Fitting a nanobody loop to a PqqD family protein

A surface that mixes charged and nonpolar groups poses two problems for a binder: it must cover hydrophobic side chains while compensating polar groups for the water they lose. The site considered here, on a PqqD family protein from an unclassified Sphingomonas, is such a surface, with acidic, aromatic and aliphatic residues spread over strands, helices and loops. None of the nanobodies described has been made or assayed, so all structures and binding effects are predictions.

The target sequence is: MTITDDMMISQTGNALSTEIDGEAVLIGLETGRYFGLDSIGTEIWRRIEQPCRLDRLCTDLAEAFEGDPAMITAETRAFLALLVERDLARAA

The starting nanobody is: EVQLVESGGGLVQAGGSLGLSCSASGLIFSRSTMGWYRQAPGKQREFVARITPDGSTNYADTVKGRFTISRDNAKNTVYLQMNSLKPEDTAVYYCSSNPEPGVRYWGQGTLVTVSS

The two are predicted to dock like this:
Amino acid sequence: MTITDDMMISQTGNALSTEIDGEAVLIGLETGRYFGLDSIGTEIWRRIEQPCRLDRLCTDLAEAFEGDPAMITAETRAFLALLVERDLARAA
Amino acid sequence: EVQLVESGGGLVQAGGSLGLSCSASGLIFSRSTMGWYRQAPGKQREFVARITPDGSTNYADTVKGRFTISRDNAKNTVYLQMNSLKPEDTAVYYCSSNPEPGVRYWGQGTLVTVSS
């Protein structure tokens, strides 16, 4: 599935989540598999608790984290595509 | 299912050496950044060493020159060789993997005790 800049991204609610030392651990309700996040992944996860436009999310993350904004955007899109593939997030 | 399993921990005298290994499964190891962290009693978990898929390494200042991280992609294994060990190196050592952006997995840890 291709995620475009004007799509709204949100959690599906198909996972239980908890945080350990500031990093989220997700357990898919249908699969039972755990999915660990680093600090950036955890921040993205928090920001999509409510629907958020992809372009706004990427812009906000590039401002919040140190590094090349283009790399942050590319990695954010890759991570979100992974969450959508795993039915942990939705894009509409 | 992703699993990281550390081994090689134990009791060692100050000045001694110890080698840790971490076997990884359920991920594409050759594309993963692998690392070692440690947590001493009463302290926050701290970075020790990292090795990228292309073999670039990075070390905490406190271990530079004494510890060496390496990887064997054929065996899906990352290693930490610890030399010139000090009592302050006593900690639970955790293997870590970043197989994809935003994603991190941890091992259960292996205890290293350095006695004076």

Numbering is sequential along each chain and follows no antibody scheme. The starting binder works mainly through CDR3, where G102 and R104 form backbone hydrogen bonds with target D38 and G36. Binder E100 rests against target L82, and in the framework R45 forms a salt bridge with target D21. Each mutant is compared with the parent, the best design up to that point.

With G102→H in CDR3, the mutant comes out ahead in the prediction. Glycine offers only its backbone bond to target D38. Histidine keeps this, adds another hydrogen bond to D38, and lies against target D38, I40, G41 and F79. Filling that space probably outweighs the loss, in this comparison, of a hydrogen bond from binder N98 to target D38. H102 is carried forward.

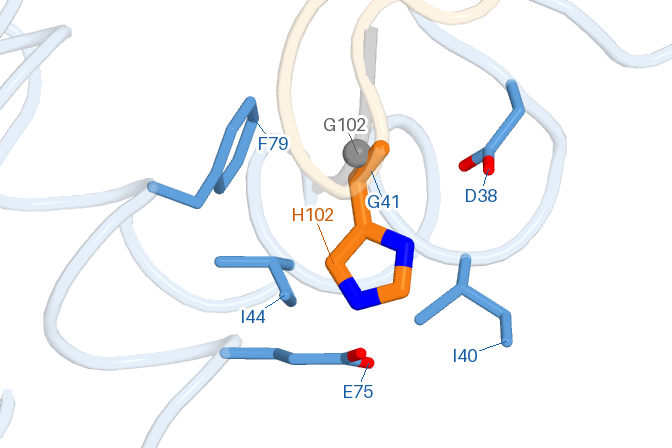
G102→H is shown with the old side chain gray, the new one orange, and target residues including D38, I40, G41 and F79 blue. Here and below, any dashes link polar atoms that lie close in one sampled model; a bond that most other predictions lack is treated as absent in the text.

Next along the loop, V103→W also puts the mutant ahead in the prediction. Valine touches target F35 and F79, while the larger indole ring reaches these and also target L37, L82, L83, R86 and L88. The gain plausibly comes from burying more of the largely nonpolar surface between strand and helix. The parent now carries H102 and W103.

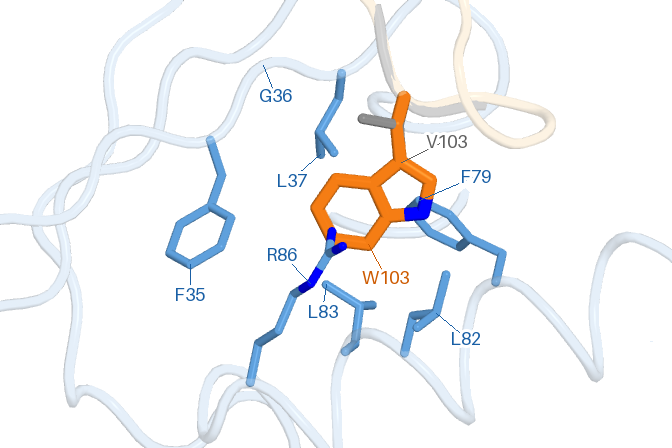
V103→W is shown among target F35, L37, F79, L82, L83 and R86.

The CDR3 replacement R104→N comes out far behind in the prediction. Asparagine preserves the backbone bond to target G36 and adds a hydrogen bond to the backbone of target L37, but the salt bridge to target E23 disappears. Binder W106 also loses its hydrogen bond to E23, and binder Y105 leaves target Y34 while gaining a bond to target R86. A short, neutral amide seems a poor substitute for a long cation here, and R104 stays.

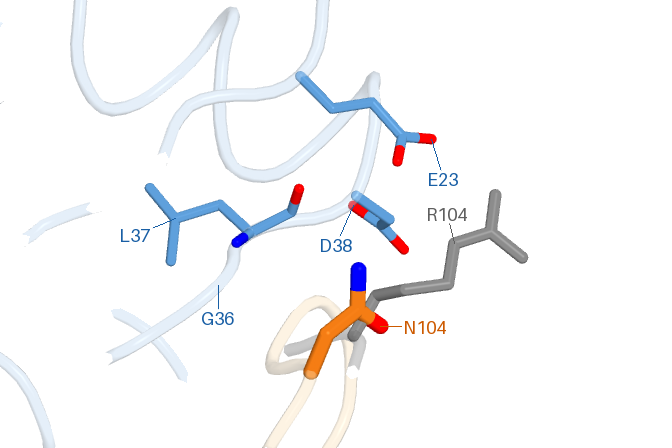
R104→N appears beside target E23, G36, L37 and D38.

Y105→H, also in CDR3, leaves the mutant far behind in the prediction. The parent's tyrosine lies against Y34 and F35 on the target's strand, whereas the mutant cannot be placed reliably on the target. The smaller, more polar ring may cover this aromatic patch poorly.

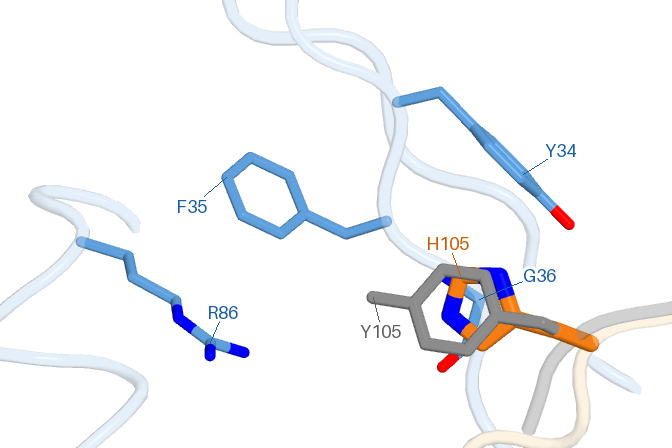
Y105→H is overlaid on the parent's pose near target Y34, F35, G36 and R86.

In CDR2, T57→P comes out about level with the parent. Neither threonine nor proline makes a persistent contact with the target, which fits the lack of a predicted effect. The parent keeps T57.

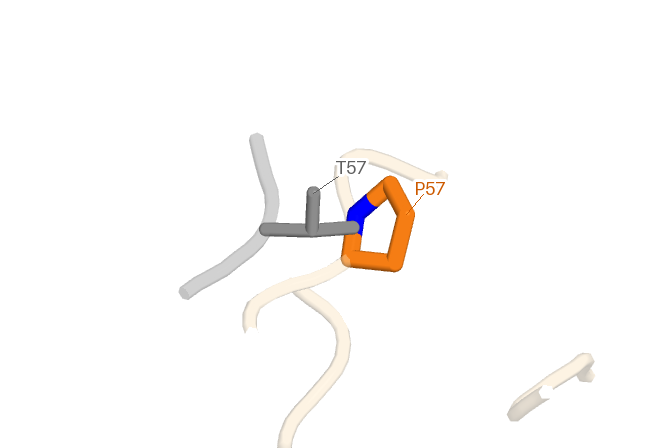
T57→P is shown with no target residue near enough to draw.

The prediction puts Y105→V far behind. No dependable binding arrangement emerges to compare with tyrosine's contacts on target Y34 and F35. Valine is nonpolar, but its short, branched side chain probably cannot span the same surface.

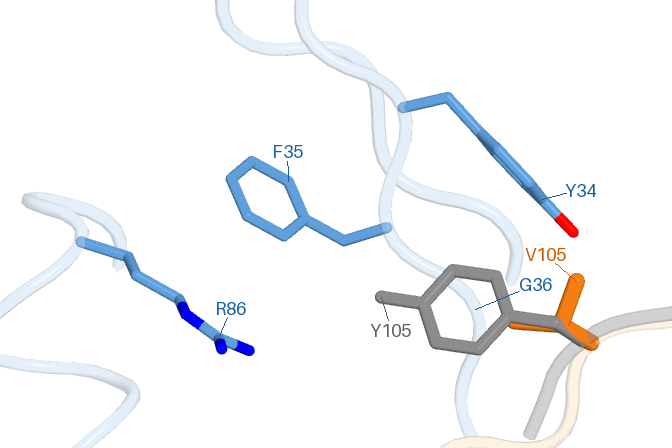
Y105→V is superimposed on the parent's pose beside target Y34, F35, G36 and R86.

When CDR3 receives P101→R, the mutant falls far behind in the prediction. Proline sits against target E75, and although arginine could in principle pair with that carboxylate, the modelled complex is uncertain. Proline restricts the backbone, so it may help shape the loop for the residues that follow.

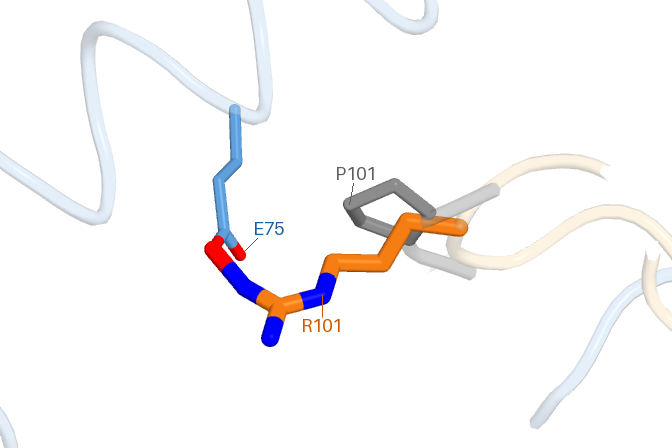
P101→R is shown next to target E75.

A mutant combining E100→D, P101→T, W103→L and Y105→F comes out far behind. In the parent, these CDR3 residues cover target E75, the patch around F79 and L82, and the strand at Y34 and F35. The mutant has no reliable placement, and its predicted loss cannot be assigned to any one replacement, including the removal of the tyrosine hydroxyl.

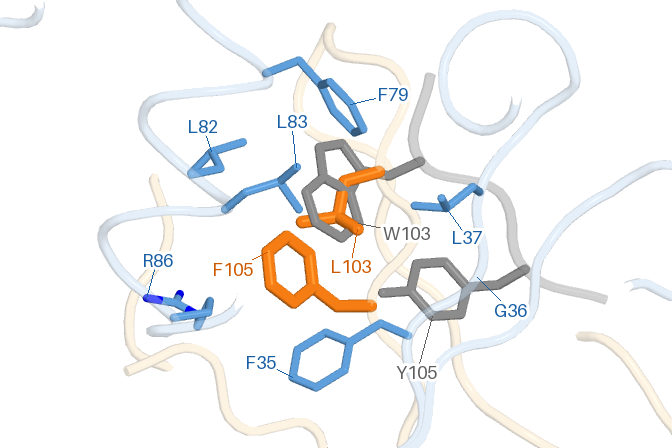
W103→L and Y105→F appear with target F35, L37, F79, L82, L83 and R86.

On its own, P101→T lands far behind in the prediction. Proline's contact with target E75 gives way to a poorly defined complex. Since threonine and arginine differ so much yet fare alike, loss of the proline ring is the likeliest common cause.

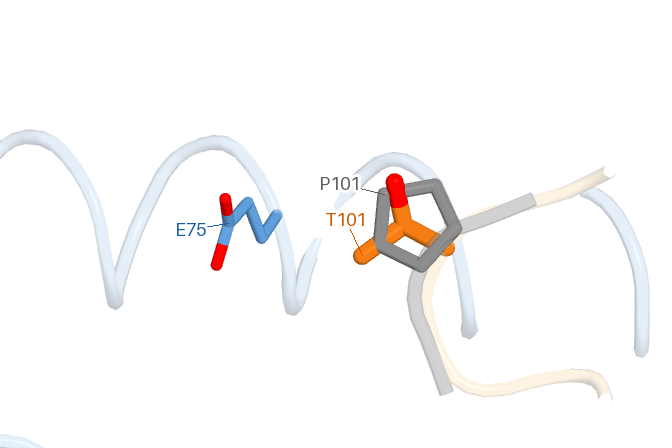
P101→T is drawn beside target E75.

With Y105→L, the mutant trails far behind the parent in the prediction. Leucine is larger than valine, but it too yields no trustworthy model of the complex. Hydrophobicity alone appears insufficient against target Y34 and F35, which may need a broad, flat partner.

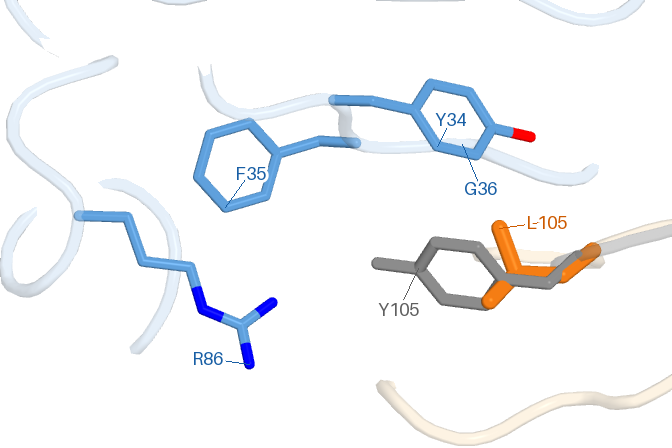
Y105→L is laid onto the parent's pose with target Y34, F35, G36 and R86.

Together, N58→V in CDR2 and N98→H, H102→G and W103→V in CDR3 come out far behind in the prediction. In this model of the parent, N58 has no lasting target contact and N98 hydrogen-bonds to target D38. The mutant's contacts are unresolved. Undoing both earlier gains probably costs packing around target F79, although the other replacements may contribute.

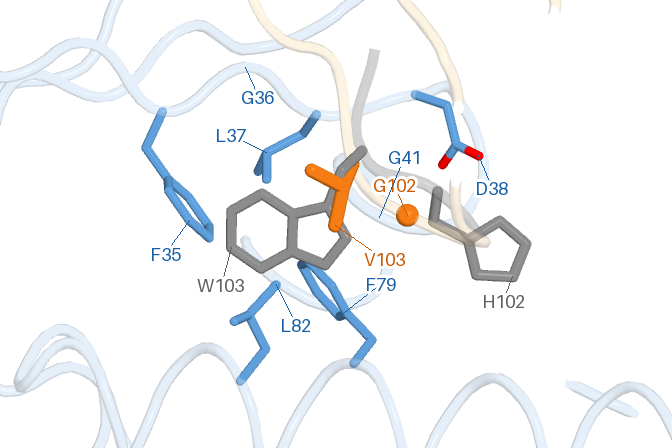
W103→V and H102→G are shown with target F35, L37, D38, G41, F79 and L82.

The CDR3 combination N98→Y, W103→P, R104→T and Y105→H also finishes far behind in the prediction. It removes the indole over target F79, the charge facing target E23 and the tyrosine against target Y34, and no credible complex results. Y105→H is already damaging alone, and the share of the others is unknown.

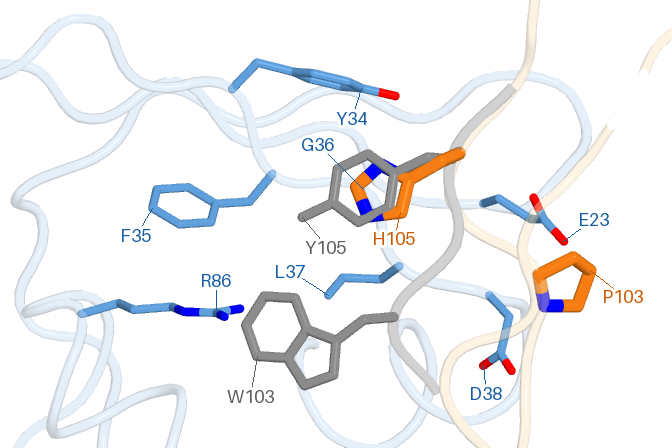
W103→P and Y105→H are overlaid on the parent's pose near target E23, Y34, F35, L37 and R86.

Y105→D sends the mutant far behind in the prediction. A small carboxylate replaces the ring that covers target Y34 and F35, and the binder's position becomes uncertain. Aspartate is costly to bury and, like histidine, valine and leucine, lacks tyrosine's broad aromatic face, which may explain their shared result.

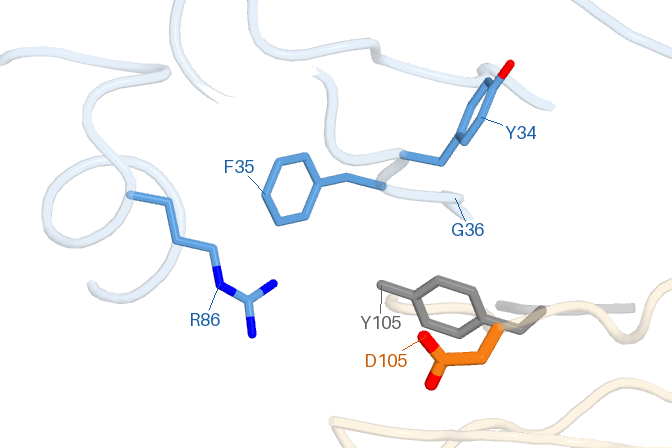
Y105→D appears near target Y34, F35, G36 and R86.

A mutant with T33→I in CDR1, T57→P in CDR2, and N98→D and H102→F in CDR3 comes out ahead in the prediction. F102 keeps the backbone bond to target D38 and the contacts with target I40, G41 and F79, and it trades packing on D38 for target I44 and E75. Binder Y105 gains contact with target G36, while W103 loses target L88.

Phenylalanine may suit this largely nonpolar space between helices better than histidine, but no mutant isolates it. Binder I33 and P57 make no persistent target contact, and D98 exchanges a hydrogen bond to target D38 for a close approach of like charges, which does not explain a gain. All four replacements pass into the new parent.

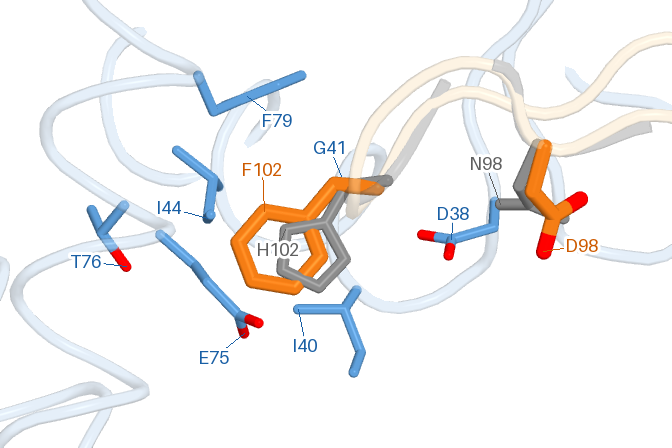
H102→F and N98→D are shown with target D38, I40, G41, I44, E75 and F79.

Against this parent, F102→Y comes out roughly even in the prediction. Tyrosine retains phenylalanine's contacts and adds a hydrogen bond to target E75. The cost of stripping water from the two polar groups may cancel the benefit of that bond, and F102 remains.

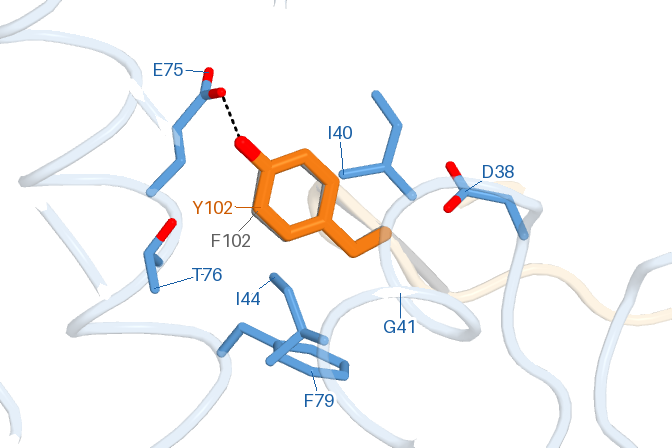
F102→Y is drawn among target D38, I40, I44, E75, T76 and F79.

Combining P101→A, F102→Y, R104→K and Y105→R puts the mutant far behind in the prediction. The complex is too uncertain to show whether lysine keeps the salt bridge to target E23. Y102 is tolerated alone, so suspicion falls on the other replacements, particularly those that remove the proline beside target E75 and the tyrosine on the target's strand.

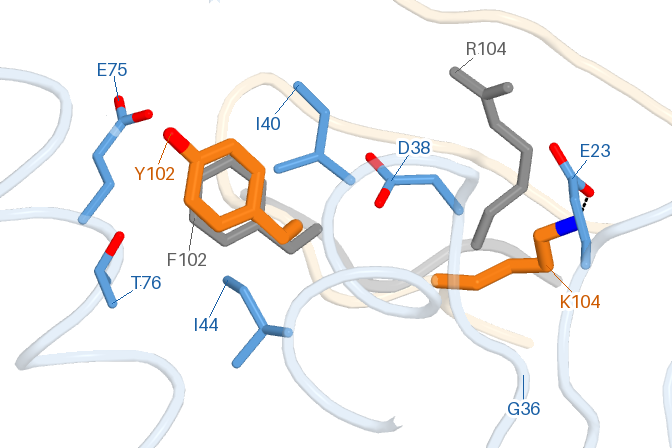
F102→Y and R104→K appear with target E23, G36, D38, I40, I44 and E75.

The set P101→M, F102→L, R104→K and Y105→R likewise comes out far behind in the prediction. It alters the same sensitive positions and removes the aromatic ring next to target I40, I44 and F79, leaving no well-defined complex. The effect of leucine cannot be separated from the rest, and the parent stands.

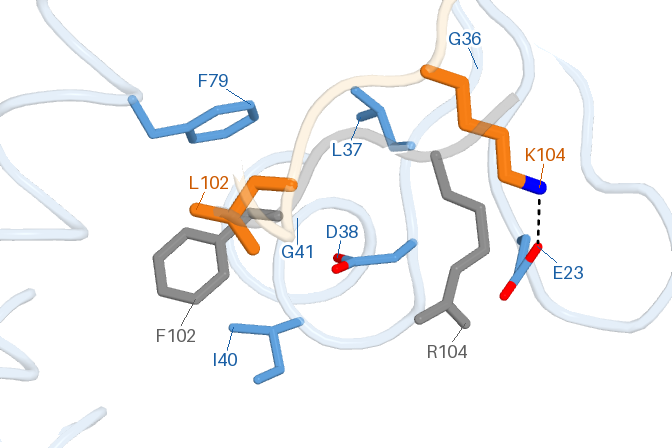
F102→L and R104→K are shown with target E23, G36, D38, I40, G41 and F79.

The best design overall carries T33→I, T57→P, N98→D, G102→F and V103→W. It comes out far ahead of the starting nanobody in the prediction, with a confidently modelled interface.

Its sequence is: EVQLVESGGGLVQAGGSLGLSCSASGLIFSRSIMGWYRQAPGKQREFVARITPDGSPNYADTVKGRFTISRDNAKNTVYLQMNSLKPEDTAVYYCSSDPEPFWRYWGQGTLVTVSS

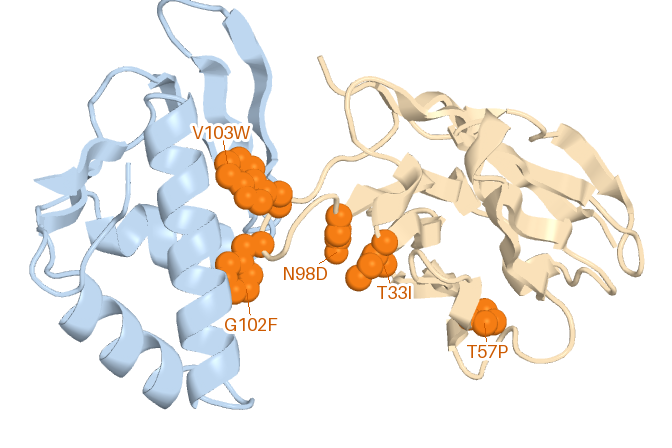
The whole final complex is shown with the target pale blue, the binder pale orange, and side chains that differ from the start as orange spheres.

For this target, the predictions favor an interface carried by binder positions 101 to 105, held by backbone hydrogen bonds to target G36 and D38. Position 102 is best served by an aromatic ring, phenylalanine or tyrosine, against target I40, I44 and F79, and position 103 by tryptophan reaching from target F35 and L37 to L82 and L83. Around this pair, the predictions favor proline at 101, probably for loop shape, arginine at 104 to pair with target E23, and tyrosine at 105 over target Y34 and F35. They disfavor giving up the proline, exchanging the arginine for a short neutral residue, or placing a smaller polar, acidic or aliphatic side chain at 105.